The target is an SprT-like domain-containing protein from Pseudomonadota.

Target sequence: MLTIRGGKQYEKRIAQITIDWAISNLSLGDKKFTLRLLIQALEDCYGECLPDKRRWLSDIPYSFVIKINAGMTIRDFVSTLIHEMIHVRQYIEDTWTHDGERECEELEMFLTDKLWQSGLI

Starting binder sequence: MTKEEEIEILKTELAALHRRARAVVREAKESGGDVDEAEAQLDIIYEQVRLKSAEVRRLFRELR

Co-folded model of the target and the binder:
Amino acid sequence: MLTIRGGKQYEKRIAQITIDWAISNLSLGDKKFTLRLLIQALEDCYGECLPDKRRWLSDIPYSFVIKINAGMTIRDFVSTLIHEMIHVRQYIEDTWTHDGERECEELEMFLTDKLWQSGLI
Amino acid sequence: MTKEEEIEILKTELAALHRRARAVVREAKESGGDVDEAEAQLDIIYEQVRLKSAEVRRLFRELR
Repeated sequence: MLTIRGGKQYEKRIAQITIDWAISNLSLGDKKFTLRLLIQALEDCYGECLPDKRRWLSDIPYSFVIKINAGMTIRDFVSTLIHEMIHVRQYIEDTWTHDGERECEELEMFLTDKLWQSGLI
Repeated sequence: MTKEEEIEILKTELAALHRRARAVVREAKESGGDVDEAEAQLDIIYEQVRLKSAEVRRLFRELR
């Protein structure tokens, strides 16, 4: 289940496309989880991803909150959202190695280019 | 300290924070319901994850 709060209508539409694409391209389609996206002004970052506090008492985190800074270019918005979806995979697969942010930086650009070339954006 | 060295320290701390978060959840389930204590500990842990993750992202951008 995906909920999107905040942002302009085009941001919500792009976010839906990007998340659906990322679920497929990160092999998350058979994983059961919920995602709440908050598009809002952020002062110190482009985005963040954390487990939902109300659901973290399960054995496996099944709920996530992503915050994305409002008002970015479409390219930056998509790239940042892909970055956070990589963190969703890391949480689900329990692969929070010390290379977690490096994986995001390297894979983010590759996946963003792939999505852009797909024509869905 | 170099930015690369600072990033490695932060990554190590992030991995430890995630391991600690899992341990907190496991202990709460085994102890039969000290949910309020577990929630308080997780609040602290995930706030640190948020801050350290933001710092790693900032440092990566500075290295370009």

All structures and binding outcomes here come from computational prediction, not from measurement.

The first round makes L42A in the binder's second helix, and the predicted hold on the target loosens. L42 rests against the target's W56. The variant cannot be placed on the target with confidence, but alanine is probably too short to cover that broad indole ring. The starting design remains the incumbent.

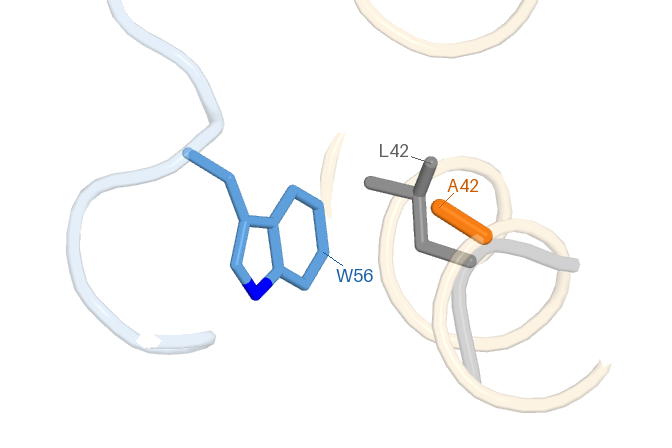
L42A laid onto the earlier design's pose beside target W56, with the old side chain in gray, the new one in orange and target residues in blue. Each close-up shows one of several predicted models, with close polar atoms joined by dashes; only those that persist from model to model count as bonds in the text.

Next is H18V in the first helix: likely a poorer binder than the incumbent. H18 lies against the target's Y91 and W96 and hydrogen-bonds to Y91. Valine has neither a flat ring nor a polar group, so it plausibly gives up both roles, although the variant's pose is too uncertain to confirm that.

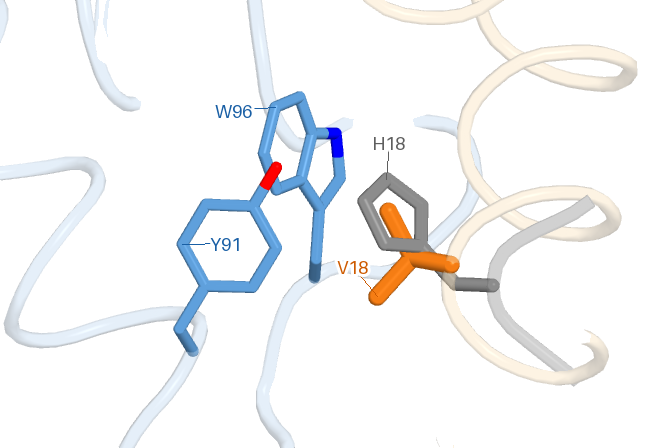
H18V with target Y91 and W96.

The predicted affinity of the A38V variant comes out behind the incumbent's. A38, in the second helix, only grazes the target's L57. A larger hydrophobe might seem a way to close the gap, but no reliable complex emerges. Valine's branched side chain may crowd the site, or simply suit the helix less well than alanine.

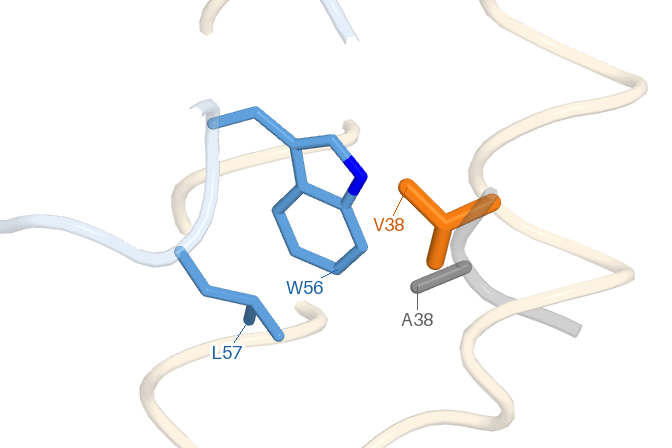
A38V with target W56 and L57.

With Y46R, the modelled grip on the target weakens. Y46 sits on the second helix against the target's P51, a favorable pairing of aromatic ring and proline. The variant has no trustworthy pose, so I can only infer that a flexible, charged arginine is a poor stand-in for tyrosine here.

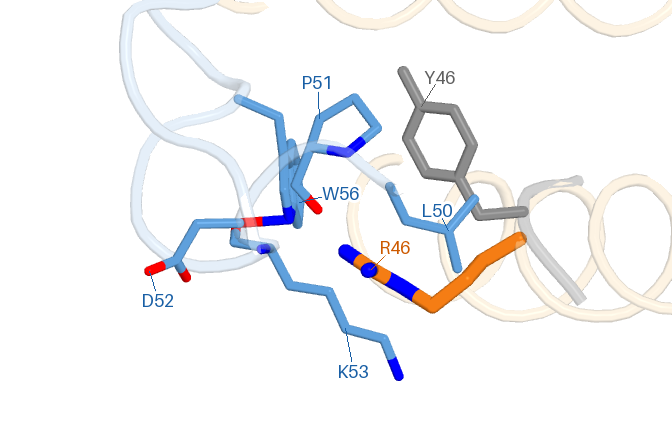
Y46R laid onto the earlier design's pose, with target L50, P51, D52, K53 and W56.

F60N, near the end of the second helix, is likely on par with the incumbent. F60 lies across the target's E101, R102 and E105, whereas asparagine just hydrogen-bonds to E105. Elsewhere, binder K11 gains a salt bridge to E105, L42 reaches target L57 as K29 leaves it, and R61 meets the target's own Y46. Polar contacts seem able to make up for the ring on this charged surface, but with no net gain, F60 stays.

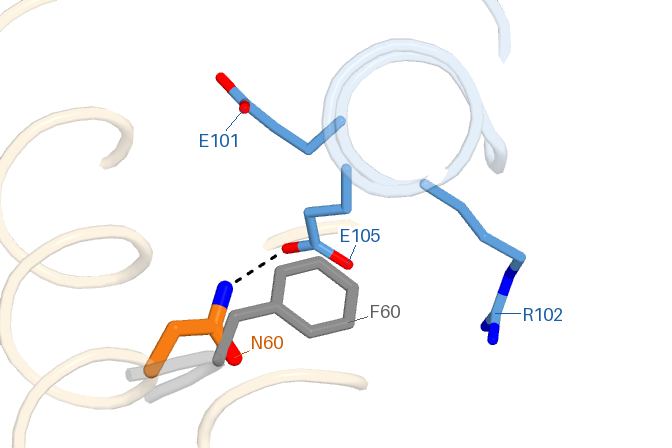
F60N with target E101, R102 and E105.

Set against the incumbent, the A28Y variant comes out ahead in predicted affinity. A28, in the first helix, has no lasting contact with the target, while tyrosine is long enough to lean on its L57. Binder K29 shifts from L57 to D59, E39 also meets L57, R61 touches target Y46, and F60 slips off E101 and R102. Covering more of an exposed leucine is the likeliest source of the gain. A28Y is carried forward.

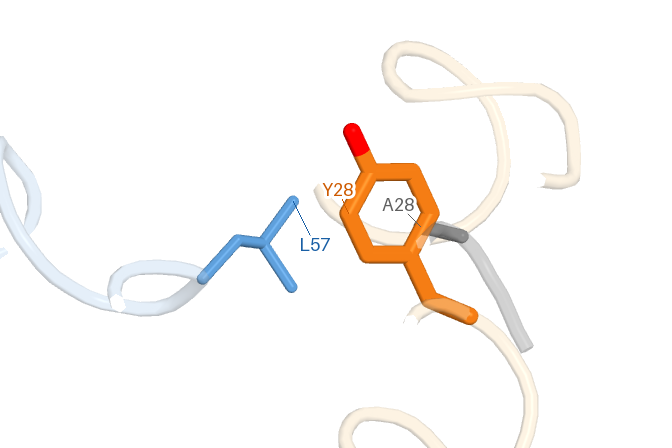
A28Y with target L57.

With E39D and A54I together, both in the second helix, the computed hold tightens. E39 lies against the target's L57, and the shorter aspartate instead hydrogen-bonds to W56. A54 hardly reaches target C45, whereas isoleucine settles against both D44 and C45. Binder F60 regains E101 and R64 forms a salt bridge with E105, while H18 loses its hydrogen bond to Y91 and R61 leaves target Y46. Either substitution could be responsible, and both enter the incumbent.

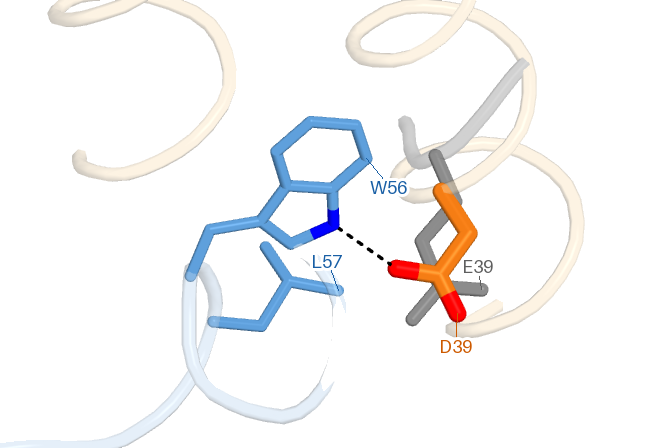
E39D with target W56 and L57.

Then come Y28K and I54R: likely a much poorer binder than the incumbent. These put long, positively charged side chains where tyrosine covers the target's L57 and isoleucine covers D44 and C45. Arginine might be expected to like the nearby aspartate, but no dependable pose results. Losing nonpolar contact is a reasonable explanation, though the damage cannot be assigned to either site alone.

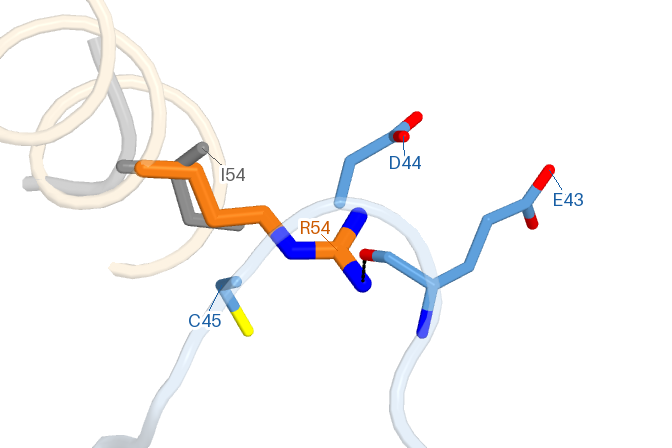
I54R with target E43, D44 and C45.

The predicted affinity of the Y46F variant falls far behind the incumbent's. Binder Y46 now nestles among the target's L50, P51 and W56, and phenylalanine removes only its hydroxyl. Even so, the complex can no longer be modelled confidently. The tyrosine shows no hydrogen bond to the target, so the contacts do not explain this result. Taken with Y46R, it suggests that tyrosine itself is preferred and a ring alone is not enough.

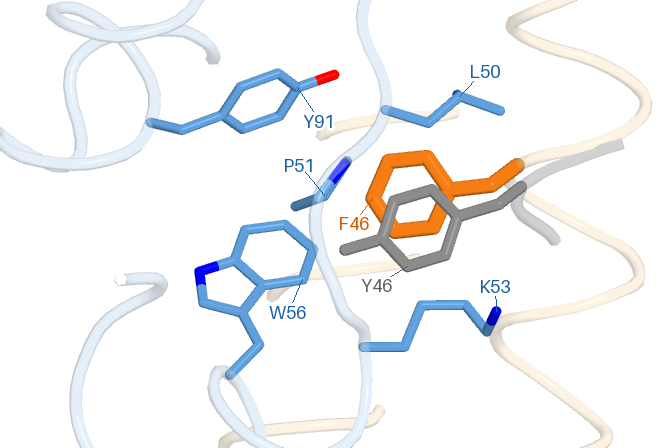
Y46F with target L50, P51, K53, W56 and Y91.

With R22Y and R64A, the modelled hold loosens sharply. R22, in the first helix, forms a salt bridge with the target's D94 and hydrogen-bonds to the backbone of Y91. R64, at the binder's tail, pairs with target E105. Neither replacement can form a salt bridge, and the variant's placement is uncertain. Lost charge pairing is the natural suspect, but this round cannot say which arginine matters more.

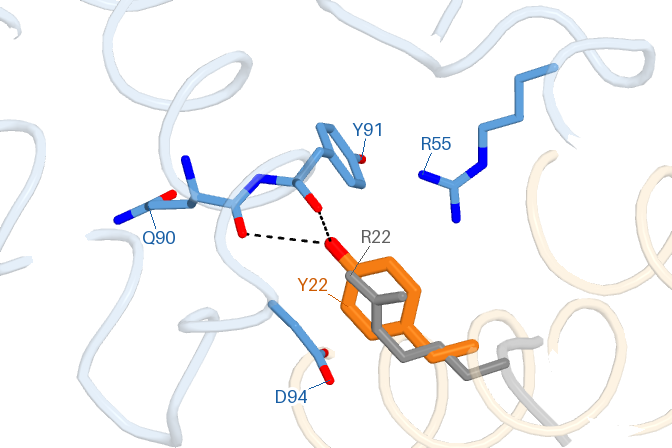
R22Y with target R55, Q90, Y91 and D94.

K11E, in the first helix, is likely a far better binder than the incumbent. K11 has a salt bridge with the target's D99 but also sits near the like-charged R102. Glutamate lies against D99 and E101 and hydrogen-bonds to the backbone of G100, E101 and R102. Those residues begin a target helix, where exposed amide NH groups welcome a carboxylate. This capping presumably outweighs the new repulsion from D99.

The surroundings adjust too. Binder H18 recovers its hydrogen bond to Y91, and S53 makes one to E101. Binder R57 trades its salt bridge with E101 for plain contact and loses a hydrogen bond to target H87. K11E joins the incumbent.

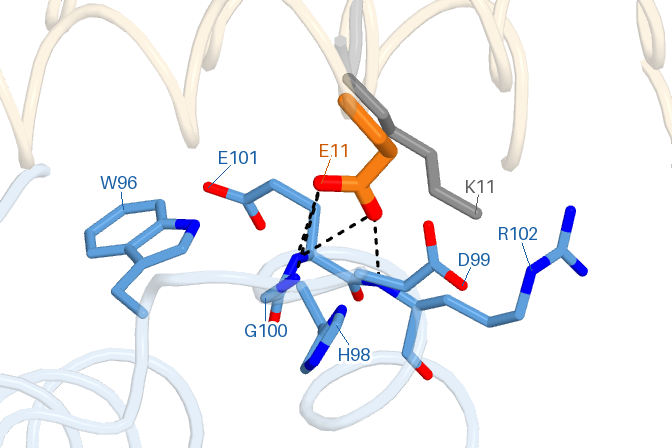
K11E with target W96 and H98 through R102.

The E11F variant comes out far behind the incumbent in predicted affinity. Phenylalanine still touches the target's E101 and R102, but it cannot make the backbone hydrogen bonds. Binder H18 also loses its bond to Y91, and a new salt bridge from binder E8 to R102 does not make up the difference. Since both lysine and phenylalanine trail glutamate, the site appears to want a negatively charged hydrogen-bond acceptor more than bulk.

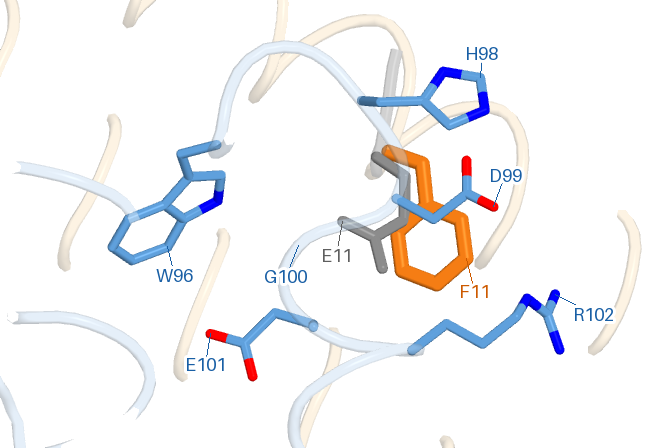
E11F with target W96 and H98 through R102.

With S53A in the second helix, the predicted hold is essentially unchanged. The serine's hydrogen bond to target E101 gives way to a glancing touch, and binder V49 loses contact with L50. That bond seems to add little, perhaps because water serves the glutamate about as well. The incumbent keeps S53.

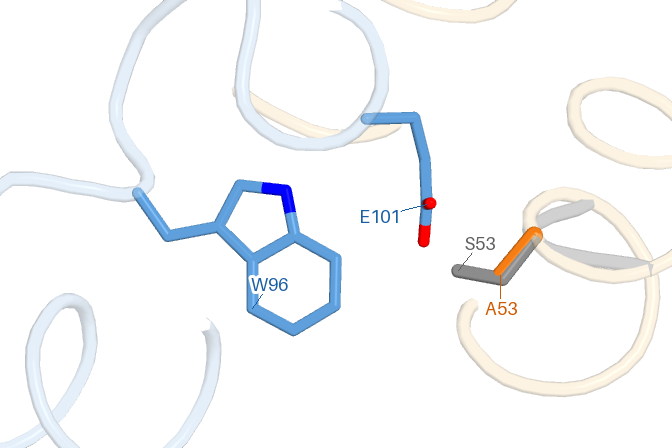
S53A with target W96 and E101.

L42M is likely on par with the incumbent. Leucine now touches both W56 and L57 of the target, and methionine keeps only W56. Binder V25 picks up L57 and S58, while V49 loses L50. Unlike alanine, methionine probably has enough nonpolar length to cover the tryptophan, but it brings no advantage and L42 stays.

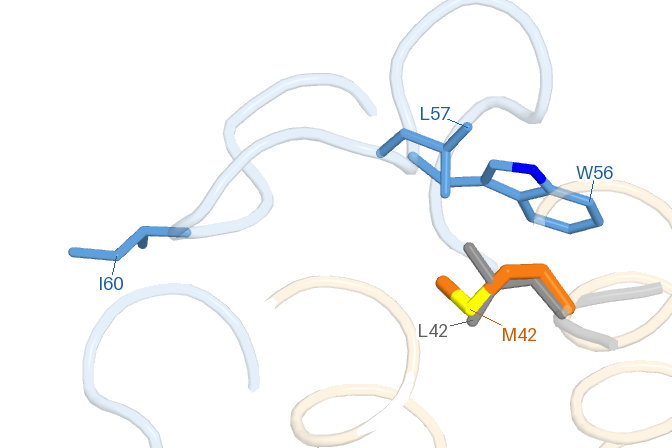
L42M with target W56, L57 and I60.

The computed affinity of the R19Y variant comes out even with the incumbent's. R19, in the first helix, only brushes the target's T97, and tyrosine makes no persistent contact. Nothing else changes at the interface, which fits a peripheral position. R19 is retained.

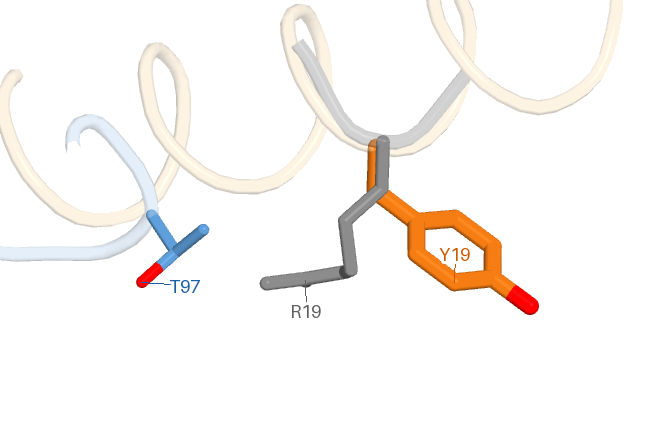
R19Y with target T97.

With L42Y and R50V, both in the second helix, the predicted grip slackens. Tyrosine keeps the target's W56 but exchanges L57 for K53. R50 lies along target E48 and L50, and valine reaches only L50. Binder V25 gains L57 and Y46 gains Y91, while D43 loses W56 and V49 loses L50. The bulkier ring may disturb the fit around W56, or the arginine may be missed beside acidic E48. The two effects cannot be separated, and neither substitution is kept.

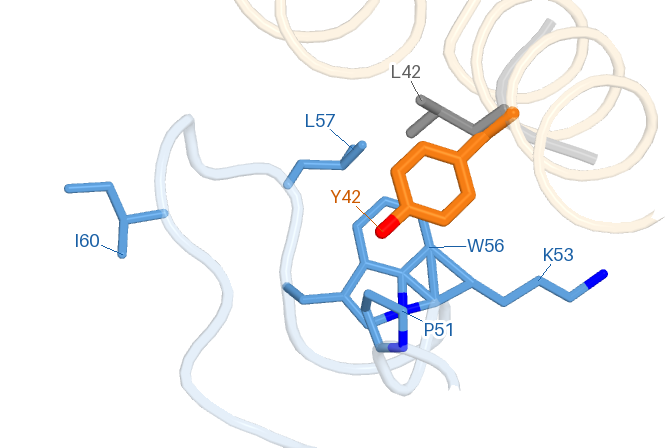
L42Y with target P51, K53, W56, L57 and I60.

I54V is likely a match for the incumbent. The shorter valine keeps the target's C45 and lets go of D44, with no other contacts changing. The extra reach to D44 therefore looks dispensable. This does not settle whether A54I drove the earlier paired gain, since valine is also larger than alanine. I54 stays.

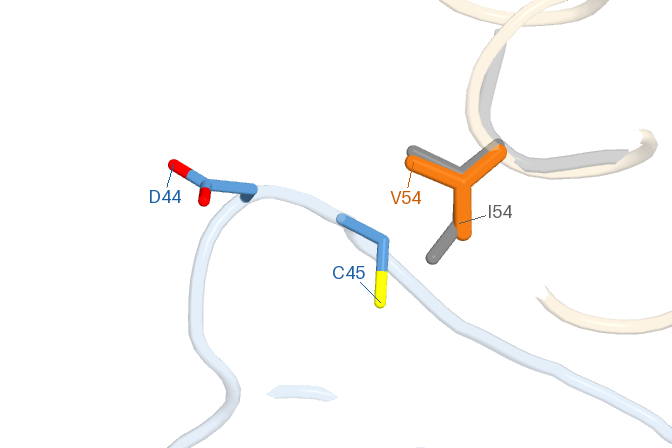
I54V with target D44 and C45.

The L14F variant comes out behind the incumbent in predicted affinity. L14, in the first helix, only skims the target's W96 and E101, and phenylalanine presses against both. Binder D39 gains contact with W56, and R57 returns to its hydrogen bond with H87 and its salt bridge with E101 in place of plain contact. However, H18 loses its hydrogen bond to Y91. The added bulk may push neighboring side chains out of a better arrangement, and L14 is kept.

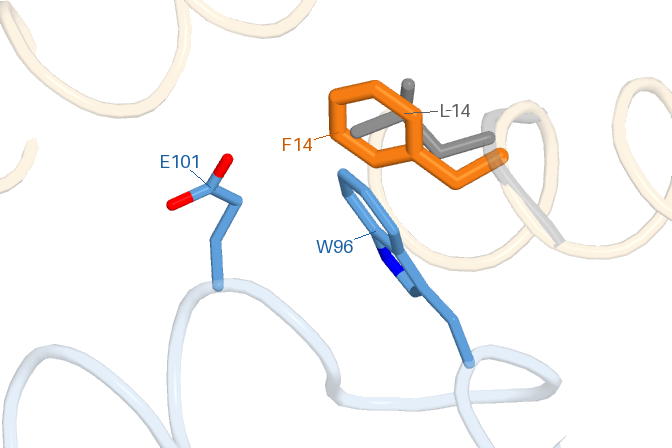
L14F with target W96 and E101.

The best design overall carries K11E, A28Y, E39D and A54I. It is predicted to bind far better than the starting design, and its interface is modelled with confidence.

Final binder sequence: MTKEEEIEILETELAALHRRARAVVREYKESGGDVDEADAQLDIIYEQVRLKSIEVRRLFRELR

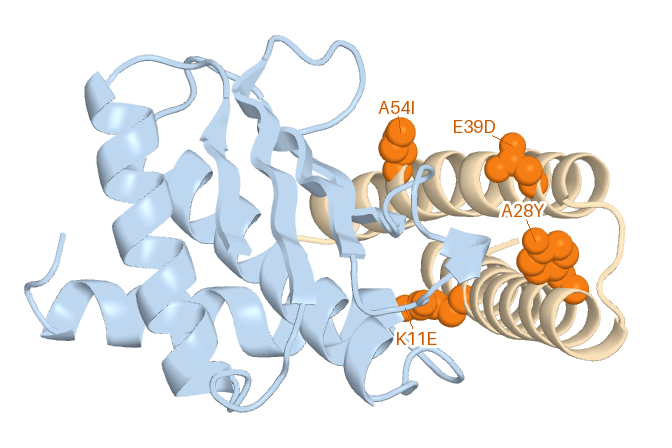
The whole final complex, with the target in pale blue, the binder in pale orange and the side chains that differ from the start as orange spheres.

For this target, the predictions most clearly favor glutamate at binder position 11, capping the target backbone at G100 to R102. They also favor histidine at 18 against Y91 and W96, and tyrosine at 46 among L50, P51 and W56. The target's W56 and L57 patch is best served by tyrosine at 28, a medium-sized hydrophobe such as leucine or methionine at 42, and a small alanine at 38.

Aspartate at 39, bonded to W56, and isoleucine at 54, against C45, are favored as a pair, with valine about as good at 54. The arginines at 22 and 64, facing target D94 and E105, look worth keeping, though they are only tested together. Binder R57 engages target G47, H83, E84 and E101 in the final model but is never substituted, so its importance is inferred from contacts alone. Positions 19, 53 and 60 tolerate the substitutions tried.

The predictions argue against lysine or phenylalanine at 11, added bulk at 14 or 38, valine at 18, alanine at 42, and arginine or even phenylalanine at 46. They also disfavor positive charges at 28 and 54 together, and tyrosine at 42 combined with valine at 50.